# A nanobody against Immunity protein 22

The target, Immunity protein 22 from Bacilli: MADKNDVSLWLGNFSDKEALDKYVEVSYTEEGDSIPSQFEKDYKLGYYDRDLIERDWIPVKNKNIRELLEGFSYDEQLIPQFKNQETIYNSILLVYNYSYNKEEDKRISIVNQNYQINFVGVASYLDE

The starting nanobody: QVQLVESGGGLVQAGGSLRLSCAASGRLPGIHGMGWFRQAPGKEREFVAAISLALGLPYYADSVKGRFTISRDNAKNTVYLQMNSLKPEDTAVYYCAAKETARHWFGPSDYAYWGQGTQVTVSS

The site combined a target strand carrying Glu54, Arg55 and Asp56 with a loop running from Glu70 to Tyr74. Nearby lay the helical residues Lys17, Glu67, Leu68 and Asp75, and Tyr96 on another strand. The nanobody approached with its three binding loops, CDR1, CDR2 and CDR3. Residues are numbered sequentially along each chain, without an antibody numbering scheme.

Every structure and effect described here was computed, and none was measured. Each trial was built on and compared with the best design so far, called the reference.

## CDR1 and CDR2

The first trial, G30M, replaced a CDR1 glycine that had no stable contact with the target. With G30M introduced, predicted affinity held steady, and the starting design remained the reference. Methionine found no lasting partner either, which probably explains its lack of effect.

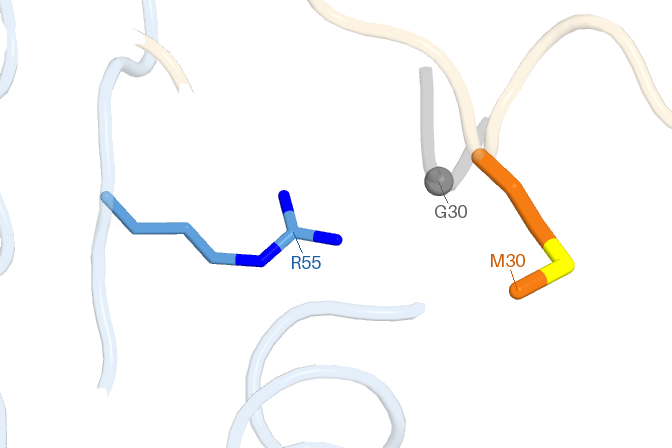
G30M near target Arg55, with the old side chain in gray, the new one in orange and the target's residues in blue. Dashes in these pictures mark polar contacts in a single prediction; the text follows the consensus of the predictions, so the two can differ.

L55Y changed a CDR2 leucine that rested against target Ser73, Tyr74 and Tyr96. The variant was predicted to bind far more weakly than the reference and was dropped. It could not be placed reliably on the target. A rigid aromatic ring may have been too bulky for the space leucine filled.

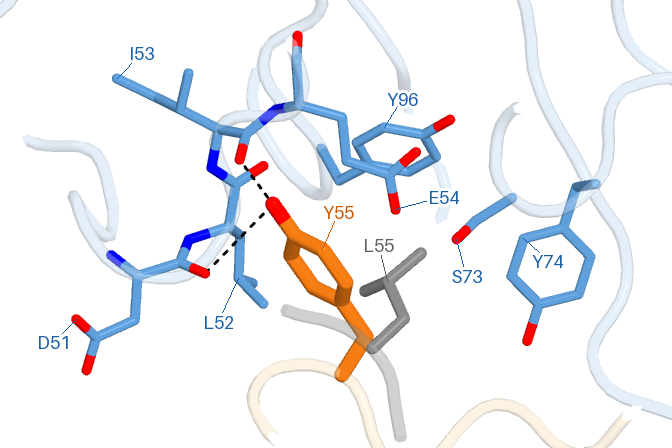
L55Y among target Leu52, Glu54, Ser73, Tyr74 and Tyr96.

## CDR3 between the strand and the loop

R103H replaced an arginine that formed a salt bridge with target Asp56, packed against Asp56, Gly71 and Phe72, and hydrogen-bonded to the backbone of Glu67, Leu68 and Glu70. The variant was expected to bind less avidly than the reference and was set aside. Its placement was uncertain. Histidine is shorter and mostly neutral, so it probably could not serve both the carboxylate and the backbone oxygens.

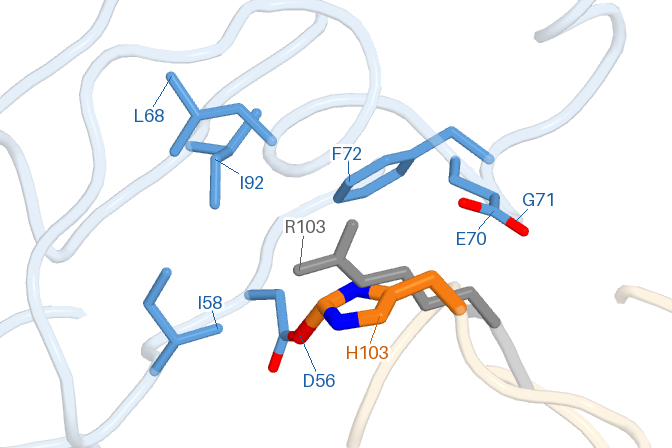
R103H with target Asp56, Leu68, Glu70, Gly71 and Phe72.

R103Y put tyrosine in place of the same arginine. This substitution was predicted to hinder binding severely, leaving the reference unchanged. Again no dependable pose emerged. Tyrosine offers bulk, but lacks arginine's positive charge and its fan of hydrogen-bond donors.

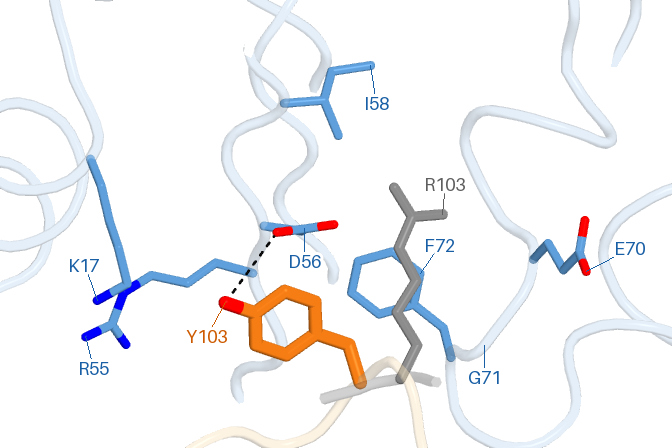
R103Y with target Lys17, Asp56, Glu70, Gly71 and Phe72.

A102P altered the neighboring alanine, which lay against target Glu54 and Phe72. With A102P introduced, predicted affinity rose sharply, and the variant became the reference. Proline kept those contacts and added Arg55 and Asp56. Binder Thr101 traded packing against Asp56 for a hydrogen bond, Leu55 reached Glu54, and His104 gained a backbone hydrogen bond to Gly71 as Trp105 lost its bond there. The ring plausibly filled more space while stiffening CDR3 in a suitable shape.

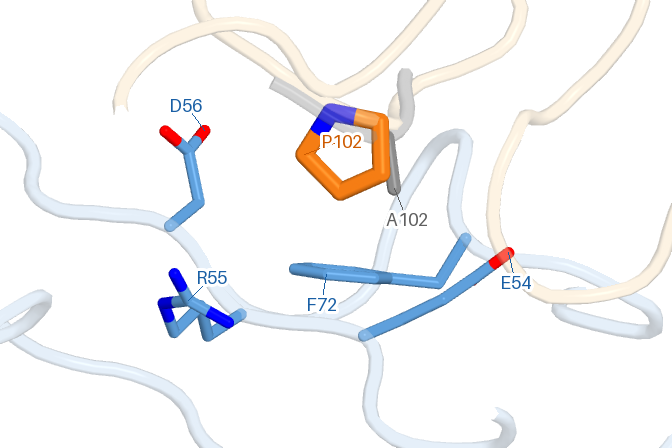
A102P with target Glu54, Arg55, Asp56 and Phe72.

G30P/T101S/R103Y changed the noncontacting glycine, the threonine bonded to target Asp56, and the arginine bridging strand and loop. The variant was predicted to bind far more weakly than the reference and was discarded. It had no trustworthy pose. The earlier R103Y result made arginine's loss a likely cause, though this trial could not separate the substitutions.

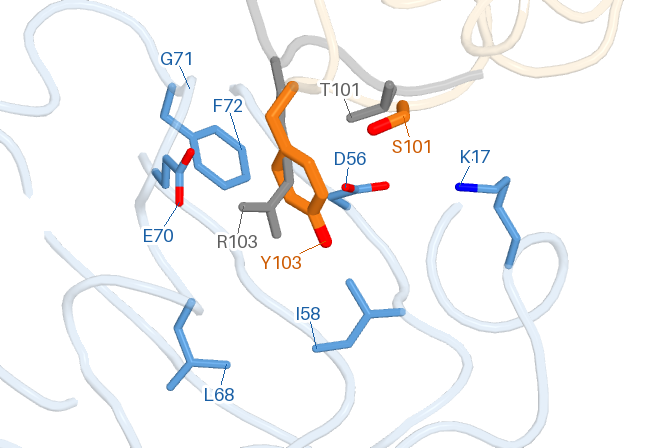
R103Y and T101S, with the variant laid onto the earlier design's pose beside target Lys17, Asp56, Gly71 and Phe72.

## The CDR2 and CDR3 contacts around Ser73

Y59I replaced a CDR2 tyrosine that only grazed target Ser73. The variant was expected to bind much less avidly than the reference and was not kept. Isoleucine made no stable contact. Binder Trp105 regained its bond to Gly71, but His32 lost its packing on Arg55, and Leu55 lost Glu54 and Ser73. Tyr59 may have supported the surrounding loops, since its own contact seemed too small to explain the result.

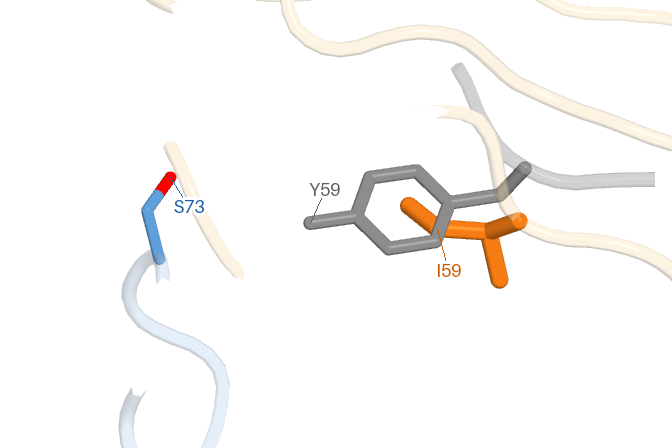
Y59I beside target Ser73.

L55I changed the branching of the leucine that now touched target Glu54, Ser73, Tyr74 and Tyr96. It was predicted to be neutral for binding, so leucine stayed. Isoleucine exchanged Tyr74 for Leu52, while binder Pro102 lost contact with Asp56. Together with L55Y, this suggested room for a medium-sized aliphatic side chain of either shape.

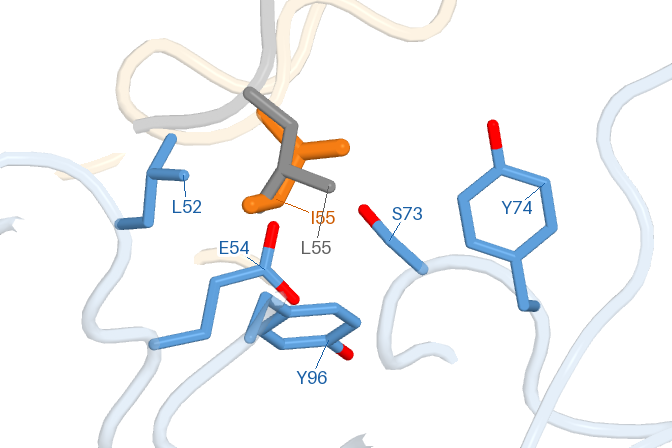
L55I among target Leu52, Glu54, Ser73, Tyr74 and Tyr96.

R103D reversed the charge of the arginine paired with target Asp56. Predicted affinity fell steeply, and the reference stood. The variant had no well-defined pose. A short carboxylate would probably repel Asp56 and could donate no hydrogen bonds to the backbone oxygens.

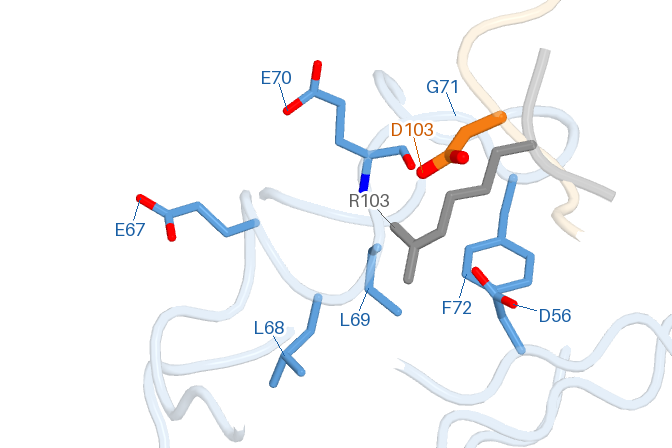
R103D laid onto the earlier design's pose, with target Asp56 and Glu67 through Phe72.

L57E replaced a CDR2 leucine packed against target Ser73 and Tyr74. The variant was predicted to bind far more weakly and was dropped. Glutamate hydrogen-bonded to the Tyr74 backbone but gave up the packing. Binder Glu100 also lost a backbone hydrogen bond to Lys17, and Pro102 lost contact with Asp56. The new bond apparently did not repay the loss of nonpolar contact on an already acidic surface.

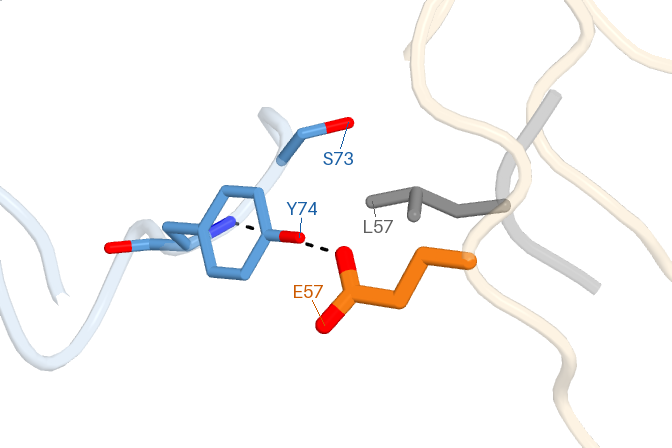
L57E beside target Ser73 and Tyr74.

## CDR3 and the charged residues of the site

R103G removed the side chain that linked target Asp56 to the backbone around Glu70. The variant was expected to bind much less avidly than the reference and was set aside. Glycine made only a backbone hydrogen bond to Gly71. Binder His32 gained Glu54, but Leu55 lost it, and the Thr101 bond to Asp56 and the His104 backbone bond to Gly71 disappeared. Arginine thus seemed to hold its neighbors in place too.

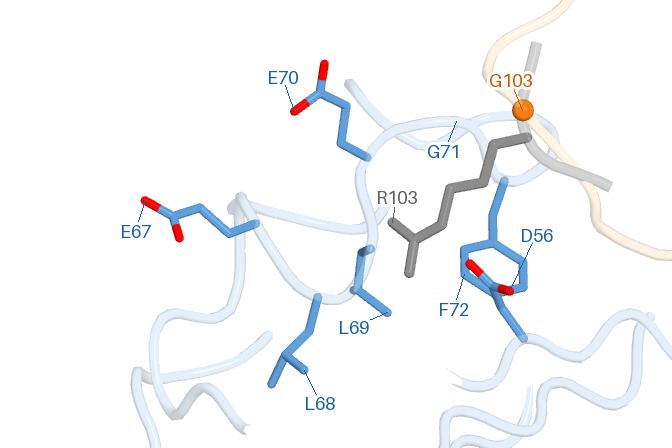
R103G with target Asp56 and Glu67 through Phe72.

H104K replaced a histidine that packed on target Gly71 and hydrogen-bonded to Asp75 and the backbone of Gly71 and Phe72. It was predicted to help binding and joined the reference. Lysine kept the packing and the backbone-to-backbone bond with Gly71, lost the side-chain bonds to the target backbone, and formed a salt bridge with Asp75. A full positive charge probably suited that aspartate better.

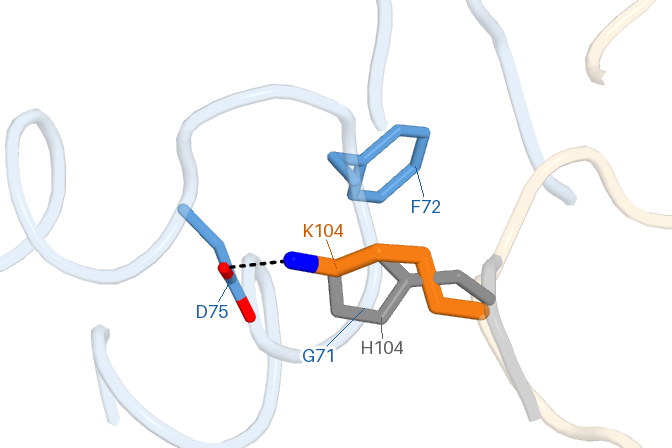
H104K with target Gly71, Phe72 and Asp75.

R103E put a longer acid in place of the arginine paired with target Asp56. Predicted affinity fell, and arginine was retained. The binder adopted a different pose, with glutamate touching Asp56 and Lys17 and forming a salt bridge to the latter. That pairing apparently could not replace arginine's network.

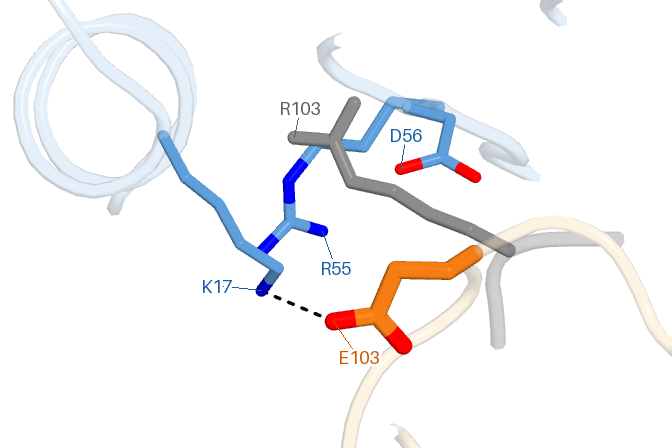
R103E with target Lys17, Arg55 and Asp56, the old binder laid onto the new pose.

## The three loops around Glu54, Arg55 and Asp56

S52I enlarged a CDR2 serine that lightly brushed target Glu54 and Ser73. The variant was predicted to bind more tightly and became the reference. Isoleucine's own contacts remained marginal, but binder Ala54 gained packing on target Leu52, Lys104 bonded to the Phe72 backbone, and Trp105 reached Glu70. The benefit may have been indirect, with a nonpolar side chain settling the adjacent loops.

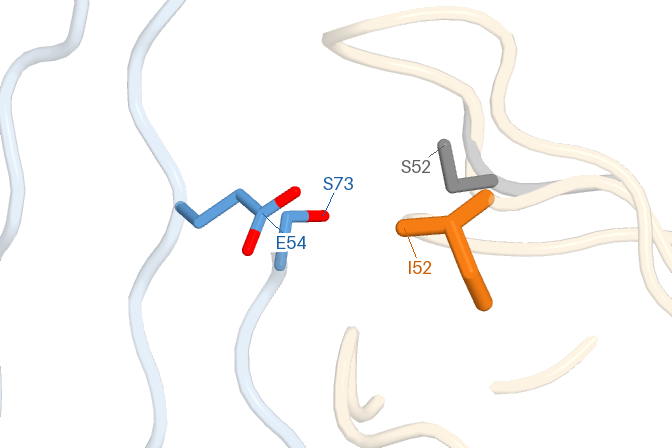
S52I beside target Glu54 and Ser73.

T101S removed a methyl group from the threonine hydrogen-bonded to target Asp56. The variant was expected to bind about as well as the reference, which kept threonine. Serine only skimmed Asp56, suggesting that the bond contributed little.

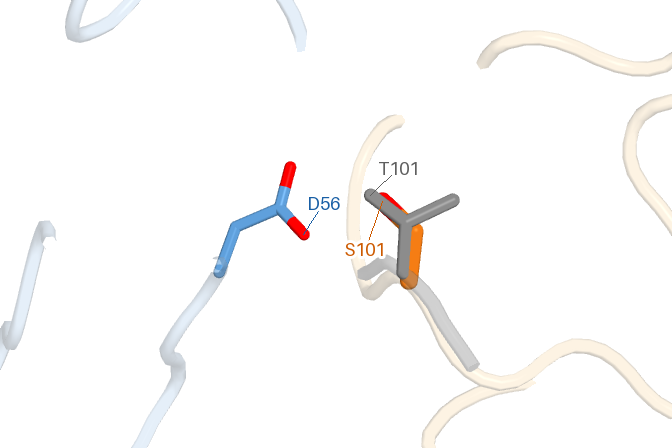
T101S beside target Asp56.

P29S/H32Q/A112E changed a CDR1 proline whose backbone bonded to target Arg55, a histidine packed on Arg55, and a CDR3 alanine without stable target contact. The combination was predicted to help binding and was carried forward. Ser29 preserved the backbone bond, Gln32 kept the packing and added a bond to the Arg55 backbone, and Glu112 grazed Lys17. Binder Glu100 gained a salt bridge with Lys17, while Lys76 lost its bond to the Asp51 backbone and Trp105 left Glu70. The added polar contacts may have helped, but no single substitution could be credited.

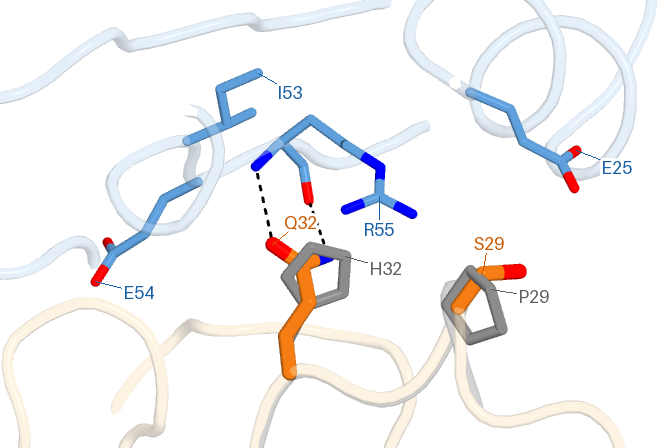
H32Q and P29S with target Glu25, Ile53, Glu54 and Arg55.

I52K placed a charge where isoleucine lightly touched target Glu54 and Ser73. Predicted affinity fell steeply, so isoleucine stayed. Lysine packed on Ser73 and bonded to the backbone of Gly71 and Phe72. However, binder Lys104 lost its packing and backbone bond with Gly71, Thr101 lost its bond to Asp56, and Glu100 sat near the like-charged Asp21. Lysine probably competed with CDR3 for the target loop, which the shorter, nonpolar isoleucine had left free.

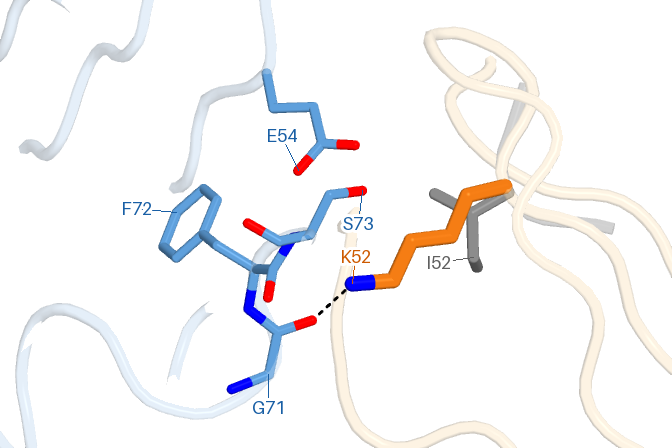
I52K with target Glu54, Gly71, Phe72 and Ser73.

## The interface as a whole

The best design carried P29S/H32Q/S52I/A102P/H104K/A112E. It was predicted to bind far better than the starting nanobody, with a confidently modelled interface.

Its sequence: QVQLVESGGGLVQAGGSLRLSCAASGRLSGIQGMGWFRQAPGKEREFVAAIILALGLPYYADSVKGRFTISRDNAKNTVYLQMNSLKPEDTAVYYCAAKETPRKWFGPSDYEYWGQGTQVTVSS

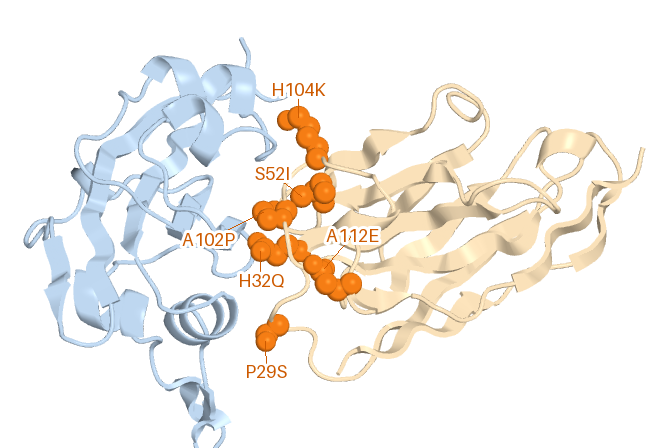
The final complex, with the target in pale blue, the binder in pale orange and the side chains that differ from the start as orange spheres.

The predictions favored a binder built around CDR3. Arg103 joined target Asp56 to the backbone of Glu67, Leu68 and Glu70, and no replacement tried matched it. On either side, Pro102 fitted against Phe72 and the strand, and Lys104 paired with Asp75. Glu100 met Lys17, while position 101 accepted threonine or serine.

In CDR2, the predictions favored nonpolar side chains: leucine or isoleucine at 55 against target Tyr96, leucine at 57 against Ser73 and Tyr74, and isoleucine at 52, along with the original Tyr59. In CDR1, Ser29 and Gln32 held target Arg55, though they were tested only together with Glu112. The changes to avoid were any loss of Arg103, tyrosine at 55, glutamate at 57, lysine at 52 and isoleucine at 59.